# Design review: an antibody Fv against a DUF2555 domain-containing protein

The target is a DUF2555 domain-containing protein from an unclassified Synechococcus.

Target (residues cited without a prefix): MTDSPSITPELIAAQTEASMQDLGRRLDEDDYPSPFAALNDWHLLRAVAIHRPELARPYVHLVDQEPFDED

Starting Fv (heavy chain H: and light chain L:, each numbered sequentially): VH: QVQLVQSGAEVKKPGASVKLSCKASGFPFILNDMSWVRQAPGQGLEWMGEILLRVGFTNYAQKFQGRVTITADTSTSTAYMELSSLRSEDTAVYYCARFNLLPRRLLKALGLDPGNSWGQGTLVTVSS VL: DIQMTQSPSSLSASVGDKVTITCHASQGISKYLAWYQQKPGKAPKPLIYAASRLQSGVPSRFSGGGSGADYTLTISSLQPEDFATYYCQQLSLTPTTFGQGTKVEIK

Co-folded model of the target and the binder:
């Protein structure tokens, strides 16, 4: 519960088109050893979308994956 | 059951600060995000900011940047919002809220409730 | 920021009427949309999350729909307790934003 990395201004500023592309791939493929790791990446995507929106724009769709349409 | 219980009403003078609390129960606090939303009399709802509890990150609406501070105490499952340099136009009901911004797949994998929840609101009156 | 525009701003209706409220987002929000009911002096009460999913304890006469940028809240048969103000909220991007509200009044 307390083992997540902090999201800092330095981490957000360190993101690049390449790192975001890999982030997007990991989220899209569910390439994680646990849901807590996916949660950390989800939070990073949200933080980048807030502070560096042009960098996150290609990946905003990942926050809206629609399993809600299937009961 | 999910409950968000807020601190009581405040009366403040212009220039003062106010710090409101929101005690959460009925869900895994640290796995959630907490928001603060205000509503001036006769007006709509205005998001002020959030804290992402798992990672300790805060986001503030630009309008409130520099005046708002959102914190939390995970040992008491309590979120706080402090607003400084109060003006008469800050008179409003202030709500804490839990909004689920994660996709349903991740909510299910983490065992999180997909619904949204609100505190009862705290009236802050700023008058000379 | 994503602007949310509700229509209509107010309406008058009778018990038993079907009521439809629309919410338009300034860009697609991928069904990250919630609906709330608010009565004077009370916190907003969640009705719908994820555009179409009923919050626990909400009567089945409430339904939500839509996709992309355009969403609806429908009350199939209005009851006396449904006279209130209704808000939509987008949860796709921070800052989360709300519609300006729709007041449903007794005719």
């Amino acid at each position: 519960m307390t083992d997540s990395p902090s999201i800092t201004p330095e981490l957000i500023a360190a993101q690049t088109e390449a790192s975001m592309q890999d982030l997007g791939r990991r989220l899209d493929e569910d390439d994680y050893p646990s849901p807590f790791a996916a949660l950390n990446d989800w939070h990073l995507l949200r933080a980048v979308a807030i502070h560096r929106p042009e960098l996150a724009r290609p990946y905003v769709h990942l926050v809206d994956q629609e399993p809600f349409d299937e009961d | 059951q999910v409950q968000l219980v807020q601190s009581g009403a405040e009366v403040k003078k212009p220039g003062a600060s106010v710090k409101l609390s929101c005690k959460a129960s009925g869900f895994p606090f640290i796995l959630n995000d907490m928001s603060w939303v205000r509503q001036a009399p006769g007006q709509g709802l205005e998001w002020m900011g959030e804290i992402l509890l798992r990672v300790g990150f805060t986001n503030y609406a630009q309008k409130f940047q520099g005046r708002v501070t959102i914190t939390a105490d995970t040992s008491t499952s309590t979120a706080y919002m402090e607003l400084s340099s109060l003006r008469s136009e800050d008179t409003a009901v202030y709500y804490c809220a839990r909004f689920n911004l994660l996709p349903r797949r991740l909510l299910k994998a983490l065992g999180l409730d997909p619904g949204n929840s609100w505190g009862q609101g705290t009236l802050v009156t700023v008058s000379s | 920021d994503i602007q949310m525009t509700q229509s209509p701003s107010s309406l008058s209706a009778s018990v038993g009427d079907k009521v439809t409220i629309t919410c338009h987002a300034s860009q697609g929000i991928s069904k990250y949309l919630a609906w709330y009911q608010q009565k004077p002096g009370k916190a907003p009460k969640p009705l719908i999350y994820a555009a179409s999913r009923l919050q626990s304890g909400v009567p089945s006469r409430f339904s939500g729909g839509g996709s992309g940028a355009d969403y609806t809240l429908t009350i199939s048969s209005l009851q006396p307790e449904d006279f209130a103000t209704y808000y939509c909220q987008q949860l796709s991007l921070t800052p989360t934003t709300f519609g300006q509200g729709t007041k449903v009044e007794i005719k």

All structures and binding effects described here are computed, and none has been tested by experiment.

## 1. Mutant at H:52 and H:106

When H:Leu52 to Val and H:Leu106 to Asn are introduced into the starting design, predicted binding is weakened. The mutations shorten a hydrophobic side chain in CDR-H2 and make one in CDR-H3 polar. Neither design docks reliably, so contacts cannot explain the loss. The starting design remains the parent sequence.

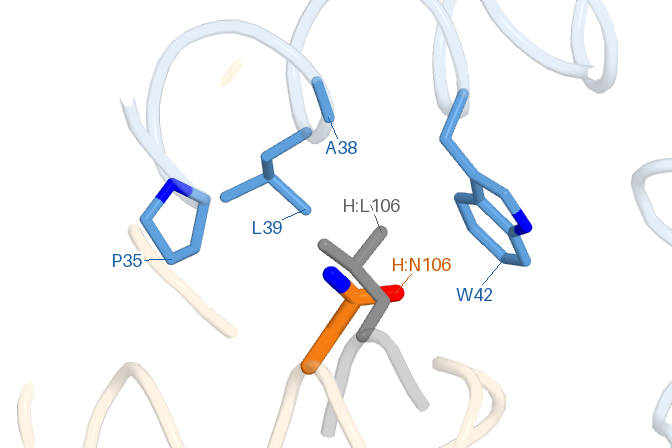
H:Leu106 to Asn near Pro35, Ala38, Leu39 and Trp42, with the old side chain gray, the new one orange and the target's residues blue. In every panel, a dashed line is a polar contact in that particular model; a bond that most other predictions lack is treated as absent in the text.

## 2. Mutant at H:54 and H:106

Here H:Arg54 to Pro and H:Leu106 to Gly are examined. Predicted binding is diminished, and both are dropped. Proline restricts the CDR-H2 backbone and glycine loosens CDR-H3, but placement on the target is too uncertain to blame either.

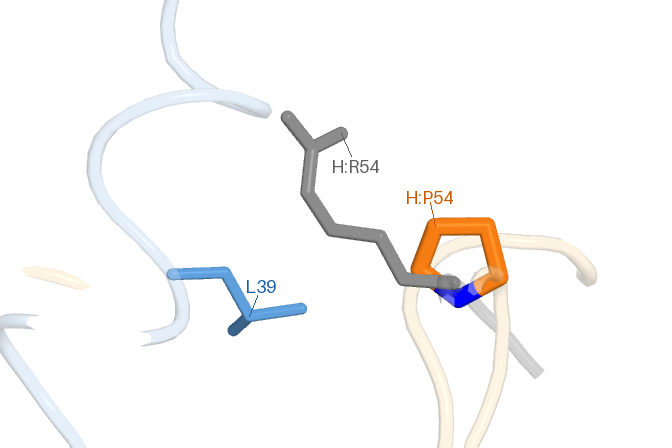
H:Arg54 to Pro beside Leu39, with the old binder superimposed on the new pose.

## 3. Mutant at H:55 and L:32

H:Val55 to Ile with L:Tyr32 to Phe: essentially no change in predicted binding. These conservative mutations add a carbon in CDR-H2 and remove a hydroxyl in CDR-L1. The binding mode stays unresolved, and neither is kept.

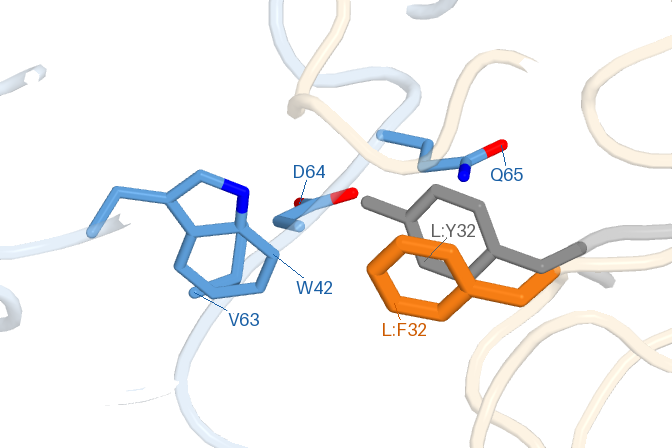
L:Tyr32 to Phe with Trp42, Val63, Asp64 and Gln65.

## 4. Mutant at H:101 and H:103

When H:Leu101 to Glu and H:Pro103 to Leu enter the parent sequence, modeled binding is weakened. CDR-H3 gains a negative charge and loses a backbone constraint, but there are no trustworthy contacts to interpret. The mutant is set aside.

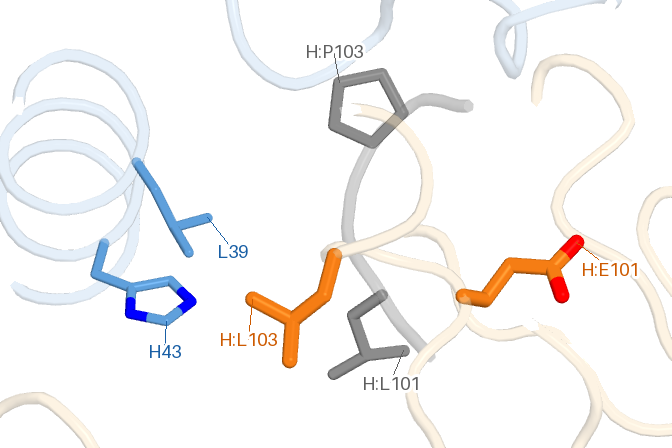
H:Leu101 to Glu and H:Pro103 to Leu near Leu39 and His43, with the old binder overlaid on the new pose.

## 5. Mutant at H:52 and H:54

Here H:Leu52 to Gly and H:Arg54 to Tyr are examined. Predicted binding is essentially unaffected. Removing one CDR-H2 side chain and making another aromatic still leaves the Fv without a settled position, and the parent sequence stands.

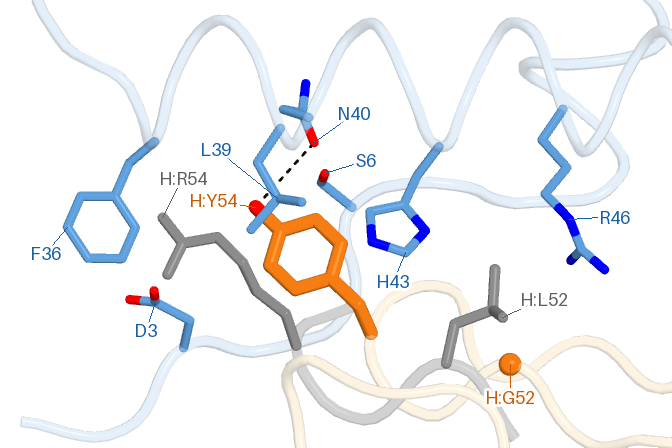
H:Leu52 to Gly and H:Arg54 to Tyr with Phe36, Leu39, Asn40, His43 and Arg46.

## 6. Mutant at H:54 and H:105

H:Arg54 to Phe with H:Arg105 to Tyr: a far better predicted binder. A well-defined complex now emerges. H:Phe54 in CDR-H2 rests against Phe36, Leu39 and Asn40, a largely hydrophobic helical patch that plausibly suits a ring better than a charge. H:Tyr105 in CDR-H3 only grazes Leu27 and Trp42.

The contacts point toward H:Phe54, but neither mutation is tested alone, and tyrosine at H:54 brings no gain when paired with H:Gly52. This mutant becomes the parent sequence.

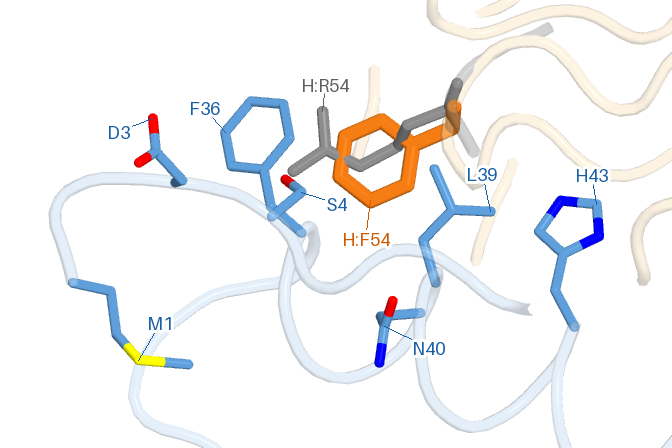
H:Arg54 to Phe with Phe36, Leu39, Asn40 and His43.

## 7. Mutant at H:31 and L:53

When H:Leu31 to Phe and L:Arg53 to Trp are introduced, predicted binding is weakened. H:31 in CDR-H1 still meets Phe36, and L:53 in CDR-L2 still meets Phe68, so the larger rings find no new partners. Meanwhile, H:Leu101 loses its backbone hydrogen bond to Gln65, and L:Tyr32 loses its packing and hydrogen bond with Glu66. The added bulk may shift the Fv along the target's acidic tail. Neither mutation is retained.

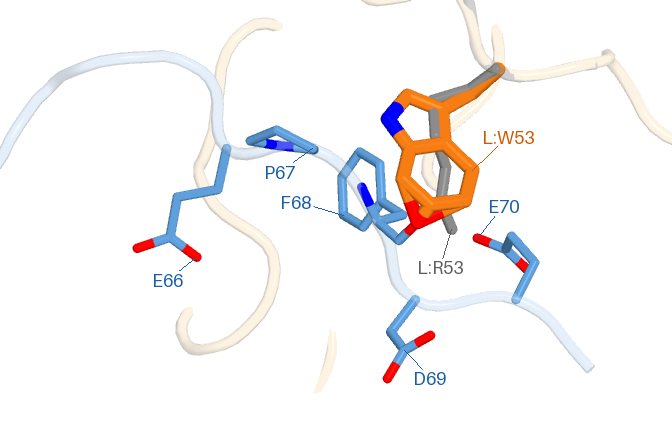
L:Arg53 to Trp beside Glu66 through Glu70, with the old binder superimposed on the new pose.

## 8. Mutant at H:33 and H:57

Here H:Asp33 to Thr and H:Phe57 to Asn are examined. Expected binding is essentially unaffected. H:33 in CDR-H1 gives up a faint contact with His43. H:57 in CDR-H2 loses Thr8, Pro9, Ile12 and His51, but the asparagine touches Pro5 and Ile7 and hydrogen bonds to the Ile7 backbone.

H:Val55 trades its backbone bond with Ile7 for one to Ser6 and leaves Asn40, while H:Asn59 loses its bond to His51. New polar contacts may offset the losses. The parent sequence is unchanged.

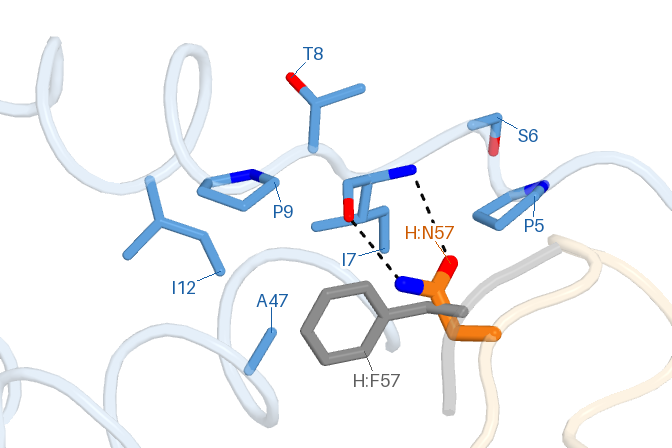
H:Phe57 to Asn with Pro5 through Pro9, Ile12 and Ala47.

## 9. Mutant at H:101 and L:32

H:Leu101 to Arg with L:Tyr32 to Arg: a better predicted binder. H:101 exchanges its backbone hydrogen bond to Gln65 for contact with Arg46, despite their like charges. L:Arg32 keeps the tyrosine's bond to the Gln65 backbone, loses the one to Glu66, and lies against Pro67 instead of those residues.

Nearby, L:Ser30 bonds to the Asp64 backbone, L:Lys31 reaches Glu66, and H:Arg104 gains a backbone bond with Pro67 while losing its Asp71 salt bridge. H:Leu107 leaves Phe68. Added positive charge plausibly suits the acidic tail, though the credit is shared. Both mutations join the parent sequence.

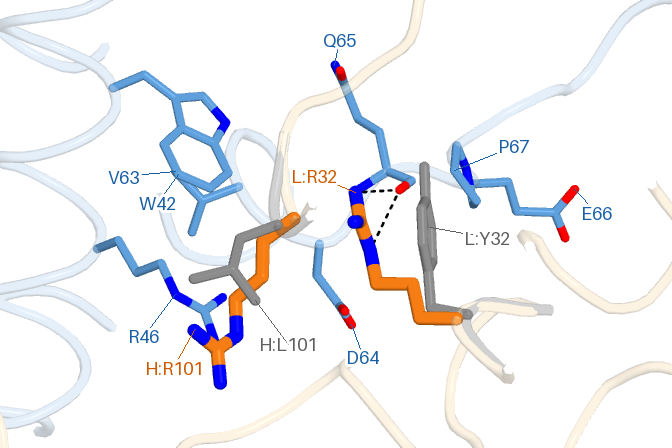
H:Leu101 to Arg and L:Tyr32 to Arg with Trp42, Arg46 and Val63 through Pro67.

## 10. Mutant at H:52 and L:94

When H:Leu52 to Met and L:Thr94 to Asp are added, predicted binding is improved. The flexible methionine keeps the His43 contact and extends to Arg46. In CDR-L3, L:Asp94 turns a hydrogen bond with Arg46 into a salt bridge while staying against Ile50.

H:Asp33 also engages Arg46 and His43, and H:Phe57 reaches Ala47, although the H:Asn59 bond to His51 and the H:Arg104 bond to Pro67 disappear. Enclosing Arg46 more fully may explain the gain. Both mutations are carried forward.

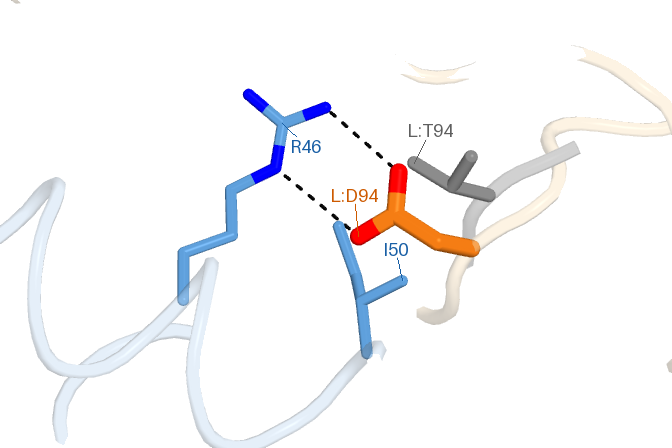
L:Thr94 to Asp beside Arg46 and Ile50.

## 11. Mutant at H:102 and H:103

Here H:Leu102 to Tyr and H:Pro103 to Ser are examined. Modeled binding is diminished. The tyrosine keeps Leu39 and Trp42 and hydrogen bonds to His43, but H:Asp33 loses its own bond to that histidine. The serine abandons the proline's contact with Trp42 and merely brushes Gln65.

H:Arg101 also leaves Trp42, and H:Leu106 leaves Ala38. Poorer CDR-H3 coverage of the helix probably outweighs the new bonds, including one from H:Thr74 to Asp3. Both mutations are discarded.

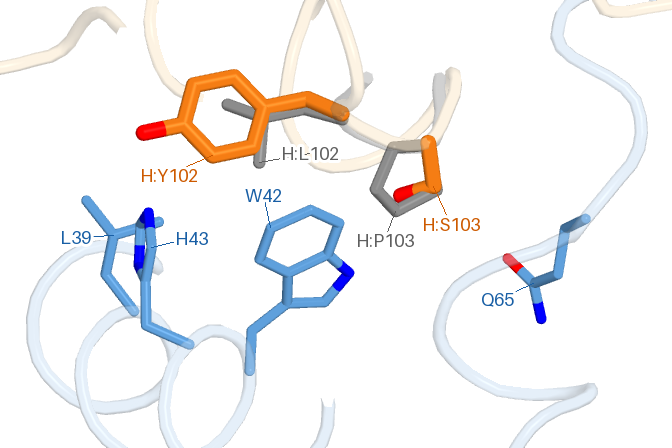
H:Leu102 to Tyr and H:Pro103 to Ser with Leu39, Trp42, His43 and Gln65.

## 12. Mutant at L:30 and L:94

L:Ser30 to Thr with L:Asp94 to Thr: essentially no change in predicted binding. L:Thr30 in CDR-L1 preserves the hydrogen bonding to Asp64 and also touches Glu66. L:Thr94 returns from a salt bridge to a hydrogen bond with Arg46. H:Asn59 regains His51 and H:Phe57 regains Thr8 and Pro9, while packing at Ala38 and Asp64 thins.

The salt bridge therefore looks dispensable, which hints that H:Met52 contributes to mutant 10, although L:Thr30 could be compensating here. The parent sequence stays.

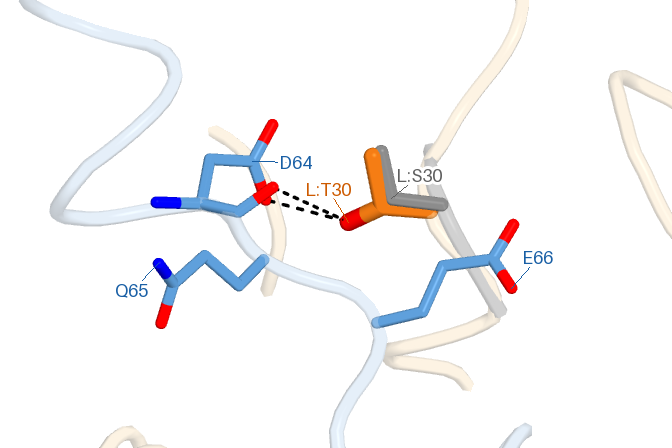
L:Ser30 to Thr with Asp64, Gln65 and Glu66.

## 13. Mutant at H:104 and L:30

When H:Arg104 to Pro and L:Ser30 to Thr are introduced, expected binding is left essentially unchanged. The CDR-H3 proline gives up the parent sequence's salt bridge with Asp71 but spreads its contact from Phe68 to Pro67 and Asp69. L:Thr30 keeps the bond to the Asp64 side chain, loses the backbone one and touches Glu66. L:Lys31 moves from its Glu66 salt bridge to Pro67. Extra packing may balance the lost charge pairs. Neither mutation is adopted.

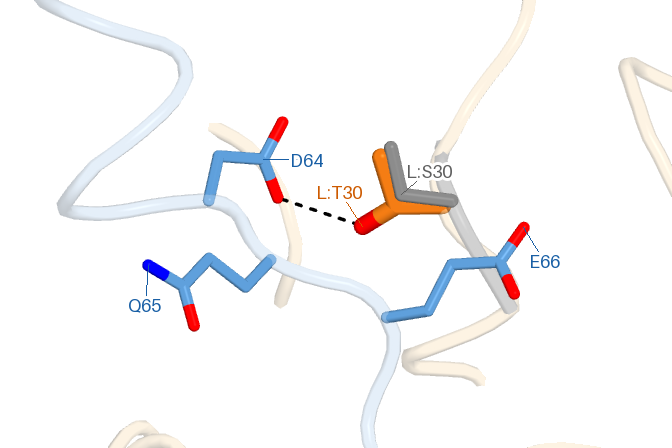
L:Ser30 to Thr beside Asp64, Gln65 and Glu66.

## 14. Mutant at H:57 and L:30

Here H:Phe57 to Tyr and L:Ser30 to Tyr are examined. Predicted binding is diminished. H:Tyr57 keeps Ile7, Ile12, Ala47 and His51 and adds a hydrogen bond to His51. L:Tyr30 still touches Asp64 but no longer hydrogen bonds to it, and L:Lys31 loses its Glu66 salt bridge. L:30 is the likelier cause, since serine and threonine hold a hydroxyl much closer to the backbone. The mutant is not kept.

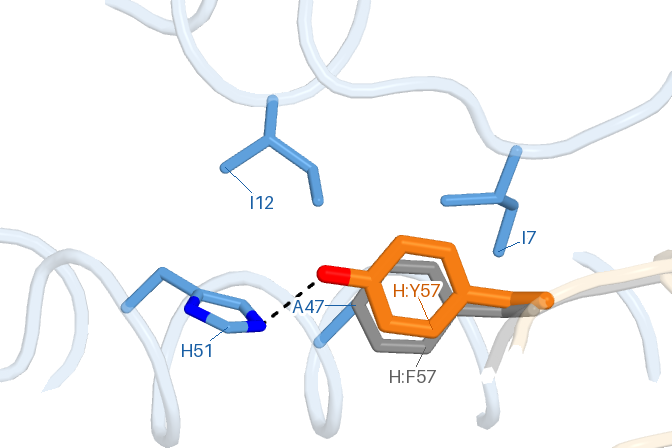
H:Phe57 to Tyr with Ile7, Ile12, Ala47 and His51.

## 15. Mutant at H:104 and L:32

H:Arg104 to Pro with L:Arg32 to Tyr: a worse predicted binder. The proline again forfeits Asp71 while contacting Pro67 and Phe68. L:Tyr32 lies against those same residues, losing the Asp64 salt bridge and Gln65 backbone bond that the arginine makes in the parent sequence. L:Ser30 loses its bond to the Asp64 side chain, and L:Lys31 releases Glu66.

Because H:Pro104 is tolerated in mutant 13, the loss of L:Arg32 is the more probable cause. The parent sequence is retained.

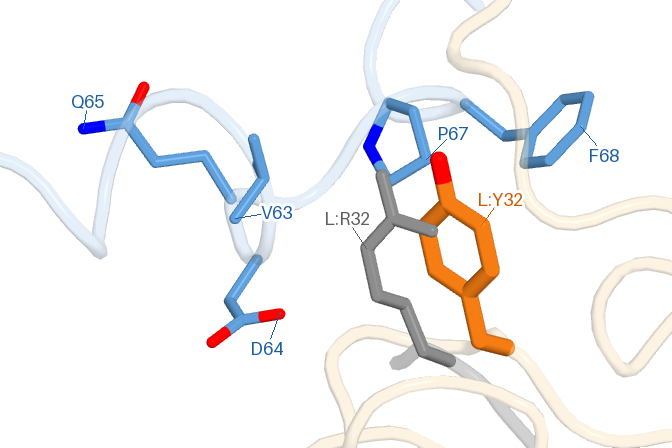
L:Arg32 to Tyr with Val63, Asp64, Gln65, Pro67 and Phe68.

## The best design and what the predictions favor

Mutant 10 is the best overall, with a confidently modeled interface and far better predicted binding than the start. It carries H:Leu52 to Met, H:Arg54 to Phe, H:Leu101 to Arg, H:Arg105 to Tyr, L:Tyr32 to Arg and L:Thr94 to Asp.

Final sequence: VH: QVQLVQSGAEVKKPGASVKLSCKASGFPFILNDMSWVRQAPGQGLEWMGEIMLFVGFTNYAQKFQGRVTITADTSTSTAYMELSSLRSEDTAVYYCARFNRLPRYLLKALGLDPGNSWGQGTLVTVSS VL: DIQMTQSPSSLSASVGDKVTITCHASQGISKRLAWYQQKPGKAPKPLIYAASRLQSGVPSRFSGGGSGADYTLTISSLQPEDFATYYCQQLSLDPTTFGQGTKVEIK

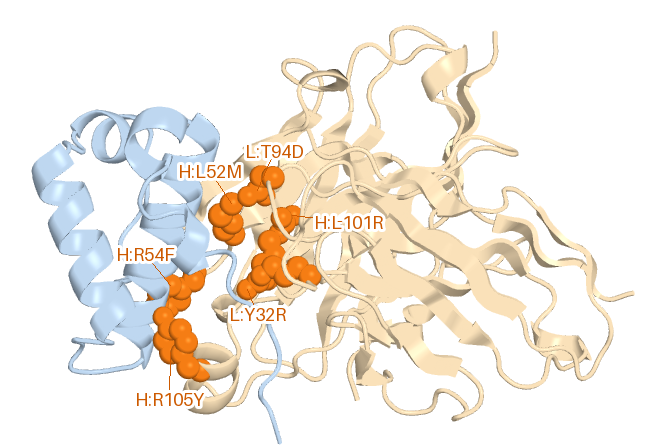
The final complex, with the target pale blue, the binder pale orange and side chains that differ from the start as orange spheres.

On the helical face from Pro35 to Trp42, the predictions favor hydrophobic coverage by H:Leu31, H:Phe54, H:Leu102, H:Pro103, H:Leu106 and H:Leu110. H:Val55 and H:Phe57 hold Ile7, although H:57 can accommodate asparagine. Around His43 and Arg46, the favored design places H:Met52 and the acids H:Asp33, H:Glu50 and L:Asp94, with threonine tolerated at L:94.

Along the tail from Asp64 to Asp71, the predictions favor a small hydroxyl side chain at L:30 and positive charge at L:31, L:32 and L:53. H:104 accepts arginine or proline. Judging from paired mutations, they disfavor bulky rings at L:30, H:31 and L:53, a return to tyrosine at L:32, and polar replacements that loosen CDR-H3 from Trp42.